Substitutions in a minibinder against a HutD/Ves family protein

The starting design was an 89-residue minibinder whose first strand lay alongside an exposed strand of its target, a HutD/Ves family protein from Gluconobacter wancherniae. Its second helix rested against the same stretch, and its C-terminal tail reached toward neighboring loops. All structures here were computed, and so was every verdict on whether binding rose, fell or held; nothing was measured.

Target sequence: MSATIGPLEDFPAQPWRNNRGMTREIAVRSSSTGLLWRISLAQIDQDGPFSSFPGLTRHLALASSGTIVLENMEHRTVSVLSSLGDTVCFSGNDDIEGRCQGEKVRAFNLIARADVSAELVAYHQITHFAKSEAIFLLPVHGDWKLSISPTILRSGMVAQLLGHSTEITITPLSEAAVLIAAVIP

Starting binder sequence: MDFSDEDASIYYLQFTREGLVLILAPGDEFIILFPNRDSPDFEERKEQVLEEISEFVDSYLIELTEEQKEFFKDYLKNYFEKYINGDLQ

Folding the sequences together gives this model.
């Protein structure tokens, strides 16, 4: 298994067409028939719509302080993410409006075909991951230890664990630590 | 869907400051350099990327049928266009 740990700055920030935010693409898995899954980190500077991803499921986690309100215009529902690591899951076909509550926010995104067994979950304690095709670890508060590397995972970094792996353990190094994991089994 | 057994046509894409890396297997990767947005020749390099995508698919993904190659070229070019235009939000 290959592990890569590095700063988020290694992934270029691409401004959105409307200039209301930017996205760092972290990883994309594709087949000859299209997109399988995508991992990205968004900075949302102003209220605005999210892009459509037809036929896919979108998972989103709050990766910064602040609050983001997601209005699903299709189903007329509202999701409020106000705690670090709060997550929501919705169809990529849905018409979503994102609203910032007075400050810029970051969101960790996992977008996948429905038949890809993918999860986006925030962790606060020692956690063990079984063998997986891919694991992406985003520490968003506090420092974390990763069992297969001497490198301390700190805010501003992302770890990419690709291919067949042995069991992986993450361990918080402070009481209030938060880490968001995207897991493709 | 299980990633392990039926993924012969599956490619891992990694975005870097210098471009897109397509990983076909351990130790087998191809790099397509994306243009720097601030470069004065940005538009010319965008066109070069589209040509490189076509060349890569046609020349290196020999296991794909001609129909699959045409679909995958269109997919990659569309993804690149959305990326460079800021349409992946």
């Amino acid at each position: 298994m290959s592990a890569t740990i590095g700063p988020l700055e290694d992934f270029p920030a691409q401004p959105w067409r409307n200039n209301r935010g930017m996205t760092r693409e972290i990883a994309v898995r594709s087949s000859s028939t299209g997109l399988l899954w995508r991992i990205s980190l968004a900075q949302i500077d102003q209220d605005g719509p999210f892009s459509s991803f037809p036929g896919l499921t979108r998972h989103l986690a709050l990766a910064s302080s602040g609050t983001i309100v997601l209005e699903n215009m299709e189903h007329r529902t509202v999701s409020v993410l106000s705690s670090l690591g709060d997550t929501v899951c919705f169809s990529g076909n849905d018409d979503i409006e994102g609203r910032c509550q007075g400050e810029k926010v970051r969101a960790f995104n996992l977008i996948a075909r429905a038949d890809v067994s993918a999860e986006l979950v925030a962790y606060h304690q020692i956690t063990h991951f079984a063998k997986s095709e891919a694991i992406f670890l985003l520490p968003v508060h506090g420092d974390w230890k990763l069992s297969i590397s001497p490198t301390i995972l700190r805010s501003g970094m992302v770890a990419q664990l690709l291919g067949h792996s042995t069991e992986i353990t993450i361990t918080p190094l402070s009481e209030a630590a938060v880490l968001i994991a995207a897991v493709i089994p | 869907m299980d990633f392990s057994d039926e993924d012969a046509s599956i490619y891992y894409l990694q975005f870097t400051r210098e471009g897109l890396v397509l990983i076909l297997a351990p130790g087998d990767e191809f790099i397509i350099l994306f243009p720097n947005r601030d470069s004065p020749d940005f538009e010319e390099r965008k066109e070069q990327v589209l040509e490189e995508i076509s060349e890569f698919v046609d020349s290196y993904l020999i296991e794909l049928t001609e129909e699959q190659k045409e679909f995958f070229k269109d997919y990659l070019k569309n993804y690149f266009e959305k990326y460079i235009n800021g349409d992946l939000q």

Binder Tyr11 and Leu13 paired through their backbones with target Ser30 and Val28, while binder Tyr12 lay among target Ala27, Arg29, Trp37 and Leu162. Each variant was made from the working design, the best so far, and compared with it. All substitutions were in the binder.

The first variant was Q68F+D87P. Gln68, in the second helix, had no steady target contact, whereas Asp87 in the tail formed a salt bridge with target Arg17 and a backbone hydrogen bond to target Ser51. The variant was a far poorer predicted binder and could not be placed confidently on the target. Proline removes the charge and constrains the backbone, which may have disrupted the tail, but the phenylalanine could also have contributed.

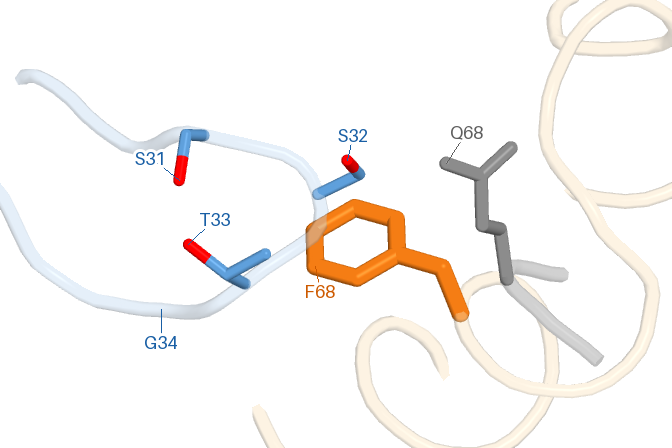
Q68F near target Ser31, Ser32, Thr33 and Gly34, with the variant laid onto the earlier pose, the old side chain gray, the new one orange and target residues blue. Dashes in these pictures mark polar contacts in a single prediction; the discussion ignores those that don't recur across predictions.

D87L+L88F changed Asp87 together with Leu88, which touched target Phe53 and hydrogen-bonded through its backbone to target Arg38. This variant was expected to be a much weaker binder, with no reliable docking. Loss of the acid facing target Arg17 was a plausible cause shared with the preceding variant, though neither isolated it.

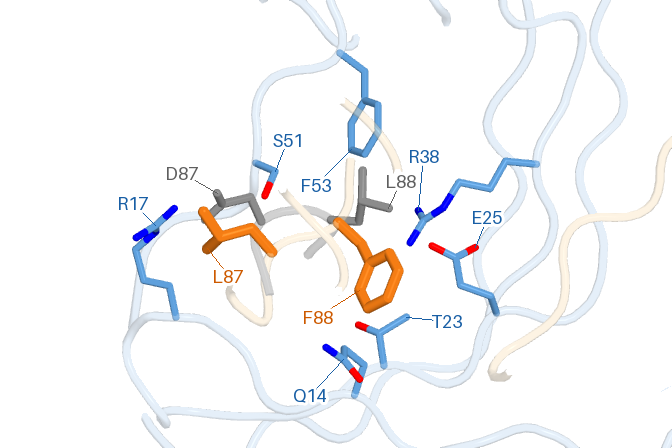
D87L+L88F laid onto the earlier pose, with target Arg17, Arg38, Ser51 and Phe53 among the residues drawn.

In I10N+G86F, the residues replaced were Ile10, which lay against target Arg29 and Leu36 just before the first strand, and Gly86, whose backbone bonded to that of target Arg17. The result was a far poorer predicted binder whose position was uncertain. Glycine allows tight approaches and backbone angles that phenylalanine resists, so the tail may have suffered, but the effect of the asparagine could not be separated.

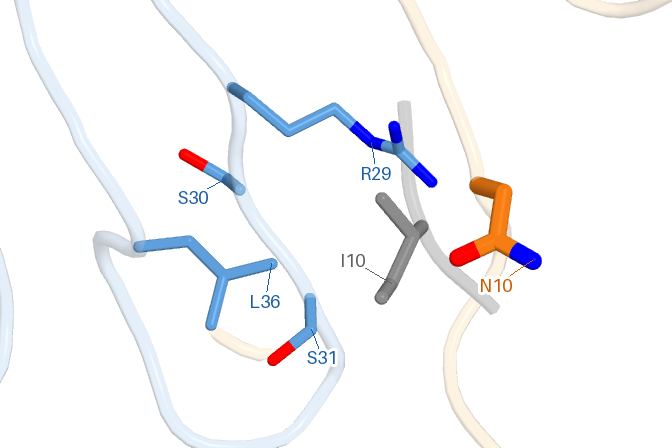
I10N beside target Arg29, Ser30, Ser31 and Leu36.

Q89N shortened the terminal residue by a methylene. Gln89 had touched target Trp16 and Ser51 and hydrogen-bonded to target Pro49, Ser51 and Arg58. The variant was a better predicted binder and became the working design. Asn89 kept those partners, added contact with target Phe50 and made further hydrogen bonds to Ser51, although binder Arg17 lost its bond to the backbone of target Glu9. The shorter amide probably sat at a better distance from this polar loop.

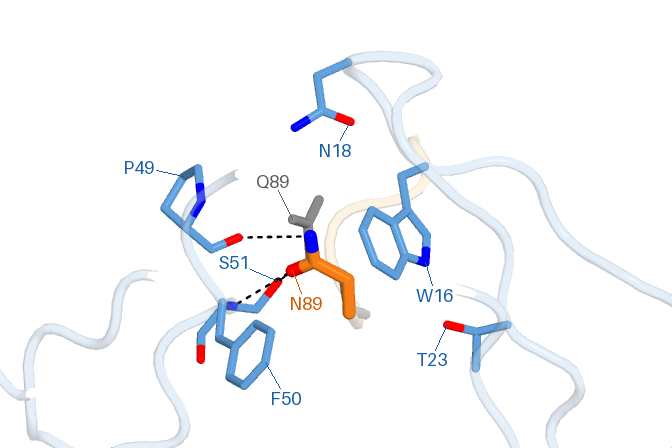
Q89N with target Trp16, Pro49, Phe50 and Ser51 among its surroundings.

D87E lengthened the acid that lay against target Arg17 and formed a salt bridge with it. Predicted binding was essentially unchanged, and the substitution was not kept. Glu87 preserved the salt bridge and the backbone bond to target Ser51, while some contacts elsewhere dropped out, including the backbone pairing of binder Asn89 with Ser51. Set beside the proline and leucine variants, this suggested that charge mattered more here than length.

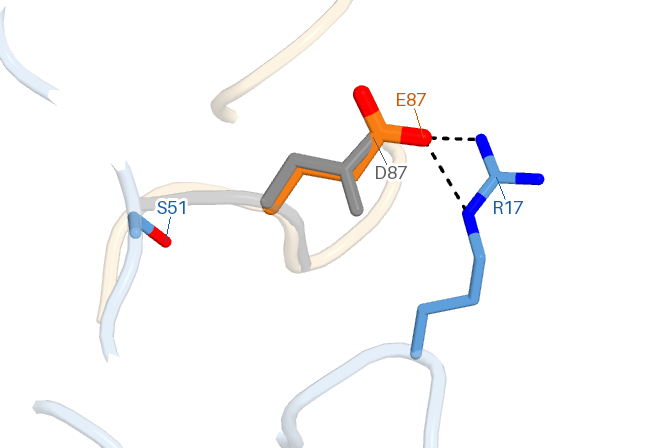
D87E beside target Arg17 and Ser51.

Y11I+L13H altered the pairing strand, where Tyr11 bonded to the backbone of target Ser30, and Leu13 both paired with and leaned against target Val28. This combination was expected to be a stronger binder and was carried forward. The backbone bonds survived, and His13 added a hydrogen bond to target Ser30 while still touching Val28. Binder Ser9 lost its pairing with target Ser32, and binder Phe15 its contacts with target Glu25 and Val28. The new hydrogen bond may have helped, as may isoleucine's preference for strands; the two were not tested apart.

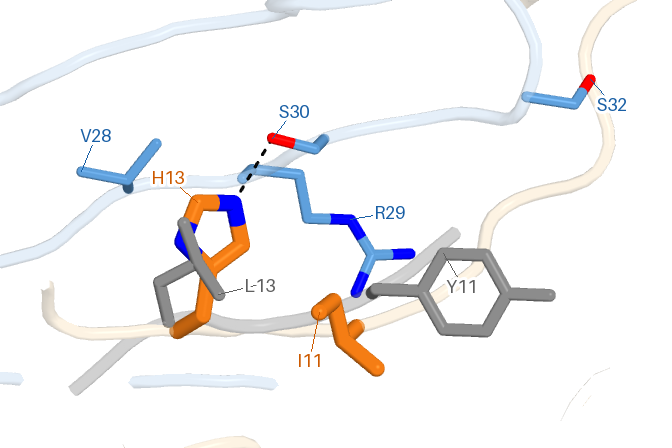
Y11I+L13H alongside target Val28, Arg29, Ser30 and Ser32.

M1I+G86Q replaced the N-terminal methionine, which then had no steady target contact, and the glycine bonded to the backbone of target Arg17. The variant was a far poorer predicted binder, and no trustworthy complex emerged. Both replacements of Gly86 had now accompanied this result, suggesting that the position tolerates side chains badly, though each came with a second substitution.

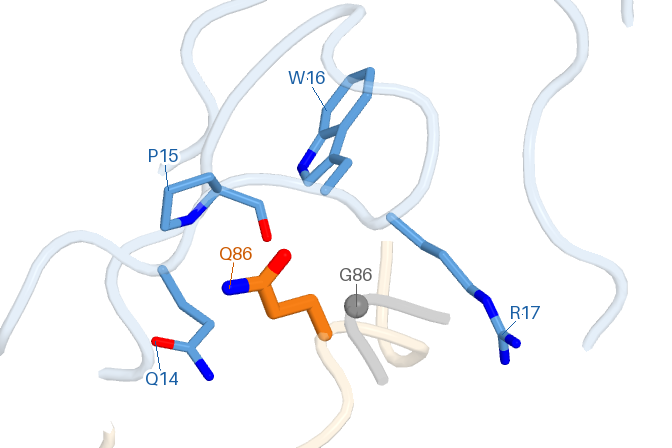
G86Q near target Gln14, Pro15, Trp16 and Arg17.

S9G+Y75F removed hydroxyls from a loop and the second helix. Ser9 had by now been hydrogen-bonding to target Arg29, while Tyr75 bonded to target Ser30 and rested against Ser30, Gly34 and Leu35. A better predicted binder resulted, and it became the working design. Phe75 kept the ring contacts, Gly9 only grazed target Ser30 and Ser31, and binder Met1 gained a backbone bond to target Pro185. The tyrosine hydroxyl appeared dispensable. Glycine may have let the N-terminal segment settle differently, but neither substitution could be credited alone.

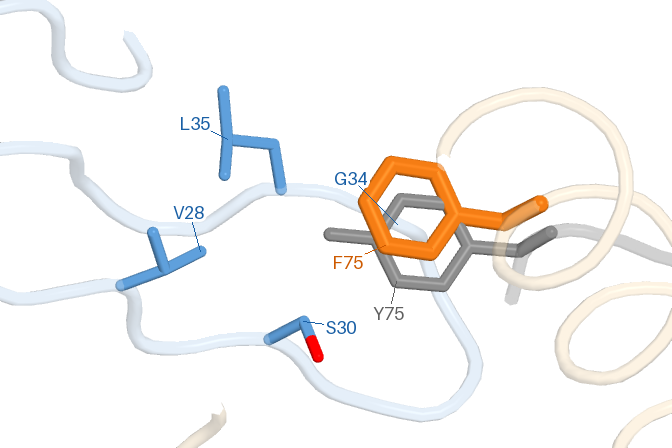
Y75F beside target Val28, Ser30, Gly34 and Leu35.

I10S+L33K exchanged Ile10, still against target Arg29 and Leu36, and Leu33, which had no steady target contact. This variant was expected to bind more strongly, and both substitutions were kept. Ser10 hydrogen-bonded to target Arg29, while Lys33 stayed out of the interface. Binder Tyr12 gained a bond to the backbone of target Gly163, and binder Gln14 reached target Ala27 and Gln160, although some contacts elsewhere were lost. The strand may have seated more favorably. Since position 10 could accept a polar residue, G86F became the likelier explanation for the earlier I10N+G86F result.

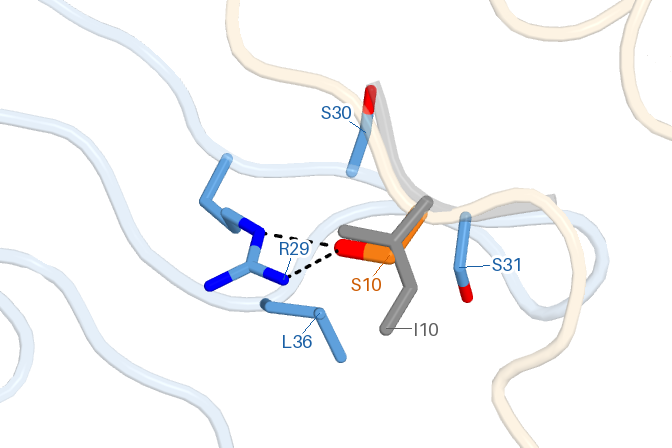
I10S beside target Arg29, Ser30, Ser31 and Leu36.

S59E put an acid in the first helix, where Ser59 made no lasting contact with the target. It was neither a better nor a poorer predicted binder and was set aside. Glu59 also stayed clear of the target, which probably explained the indifference.

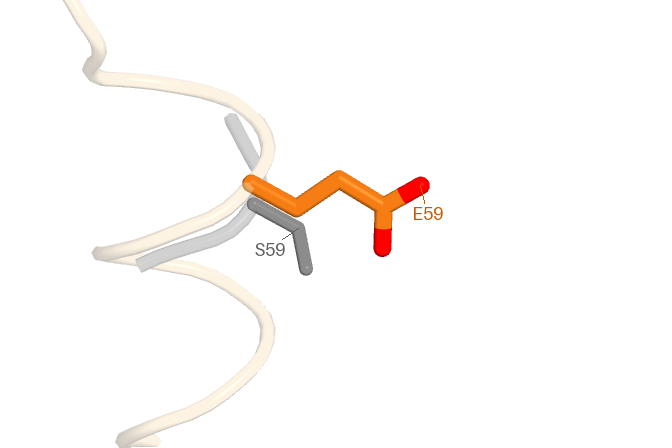
S59E, with no target residue close enough to be drawn.

A25L+L50K changed Ala25 in the second strand and Leu50 in the first helix, neither in steady contact with the target. The variant was expected to be a far weaker binder and could not be docked with confidence. Interface contacts did not explain this. A bulkier residue or a new charge may have disturbed the binder's own fold.

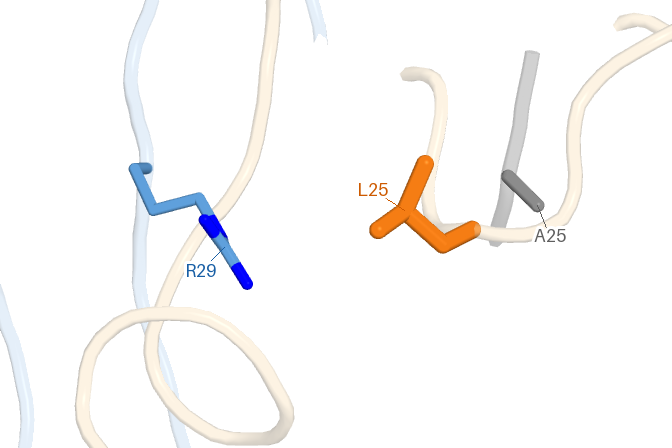
A25L near target Arg29, with the variant laid onto the earlier pose.

D7V+N85S replaced Asp7, a loop residue with a hydrogen bond to target Thr33 and a salt bridge to target Arg113, and Asn85, which only brushed target Arg17 from the end of the second helix. This was a much poorer predicted binder. Neither new residue held a target contact, binder Ala8 lost its backbone bonds to target Ser32, and binder Tyr12 lost its bond to target Gly163. Valine cannot replace a carboxylate, so release of the N-terminal loop seemed the likelier cause, though N85S was not excluded.

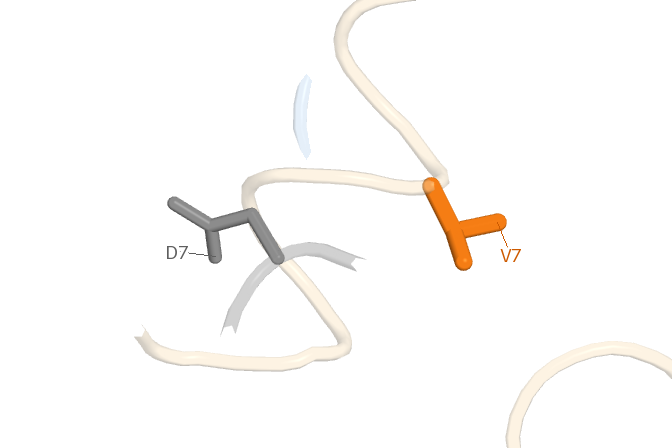
D7V with the old binder laid onto the new pose and no target residue close enough to be drawn.

Y12E+F72N exchanged two aromatic residues. Tyr12 lay against target Arg29, Trp37 and Leu162 and hydrogen-bonded to target Arg29, Glu133 and Gly163, while Phe72 in the second helix covered target Ser30, Ser31 and Ser32. The variant was expected to be a far weaker binder. Glu12 touched target Ala27, Trp37 and Leu162 but made none of those hydrogen bonds, and Asn72 scarcely reached the serines. Binder Asp7 also lost its partners, with binder Glu6 taking over target Arg113 but approaching the like charge of target Asp115. Lost ring contacts and an acid in a largely nonpolar site were both plausible costs.

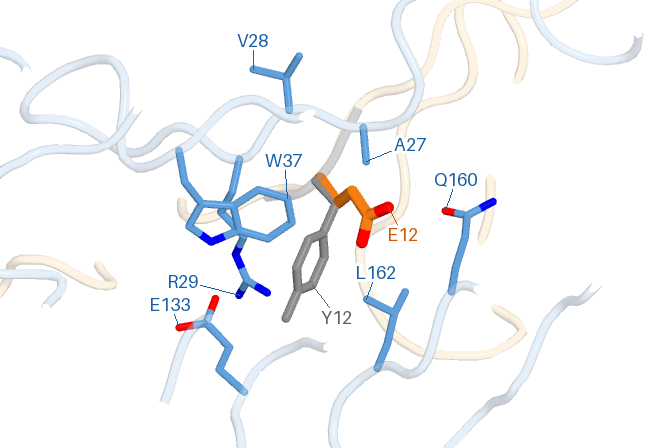
Y12E among target residues including Ala27, Arg29, Trp37, Glu133 and Leu162.

E29K reversed a charge in the binder's third strand, where Glu29 had no steady partner on the target. Predicted binding stayed about level, and the working design was retained. Lys29 found no partner either, so the charge there seemed to matter little.

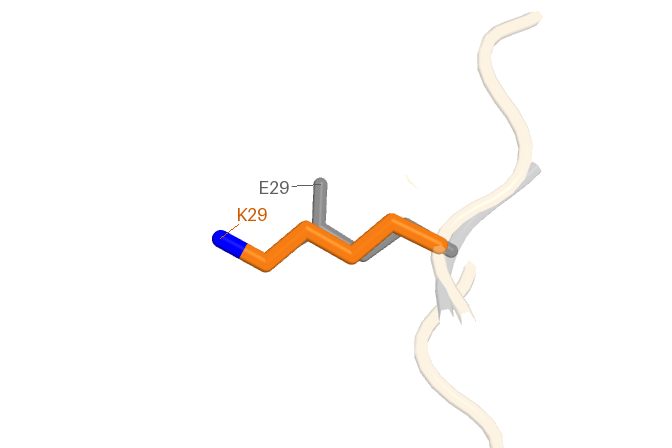
E29K, with no target residue near enough to show.

A8P+F71S changed Ala8, whose backbone bonded to target Ser32, and Phe71, which rested on target Ser32 and Thr33 from the second helix. It was a comparable predicted binder and was not adopted. Pro8 kept the backbone bonds, and Ser71 hydrogen-bonded to the backbone of Ser32. That bond may have offset the lost ring, or the ring may have contributed little.

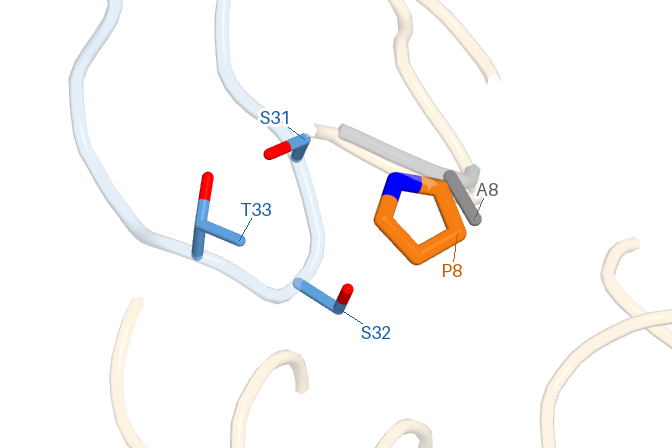
A8P beside target Ser31, Ser32 and Thr33.

D2N+A8P combined the same substitution of Ala8, at target Ser32, with a change at Asp2, which had no steady target contact. The variant was expected to bind about as well as the working design and was not kept. Asn2 remained free and Pro8 again preserved the backbone bonds, suggesting that the loop's shape was compatible with proline.

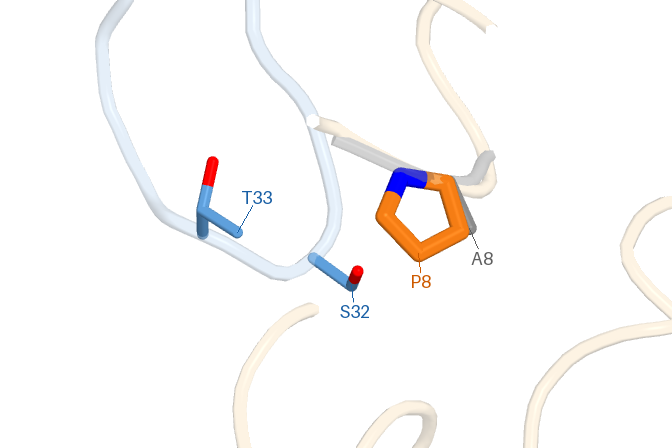
A8P beside target Ser32 and Thr33.

The best design overall was therefore the one reached with I10S+L33K, carrying S9G+I10S+Y11I+L13H+L33K+Y75F+Q89N. It was a far better predicted binder than the start, with a confidently modelled interface.

Final binder sequence: MDFSDEDAGSIYHQFTREGLVLILAPGDEFIIKFPNRDSPDFEERKEQVLEEISEFVDSYLIELTEEQKEFFKDFLKNYFEKYINGDLN

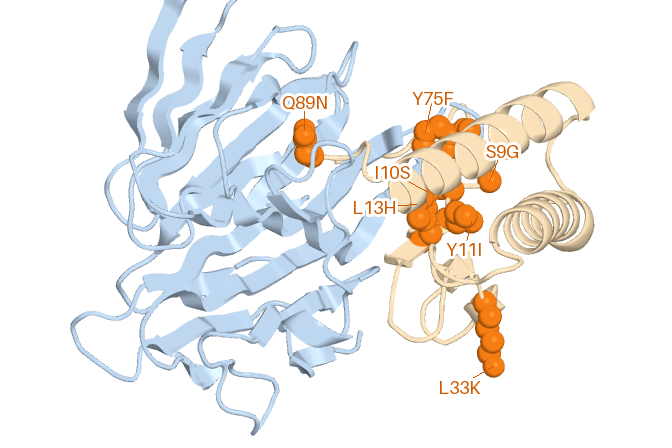
The whole final complex, with the target pale blue, the binder pale orange and the side chains that differ from the start as orange spheres.

For this target, the predictions favored a binder strand paired with target Val28 and Ser30, with isoleucine and histidine at binder positions 11 and 13, preceded by the small Gly9 and Ser10. They favored aromatic residues at binder position 12, against target Arg29, Trp37 and Leu162, and at 72 and 75, over target Ser30 to Leu35; the ring at 71 appeared replaceable. The ends of the binder were best served by acids at 7 and 87, facing target Arg113 and Arg17, glycine at 86, and a short amide at 89 beside target Ser51. The changes to avoid were removing those acids, adding a side chain at 86, making positions 12 and 72 small and polar, and adding bulk at 25 together with charge at 50. All of these cautions came from paired substitutions, so the share of each position remained an inference.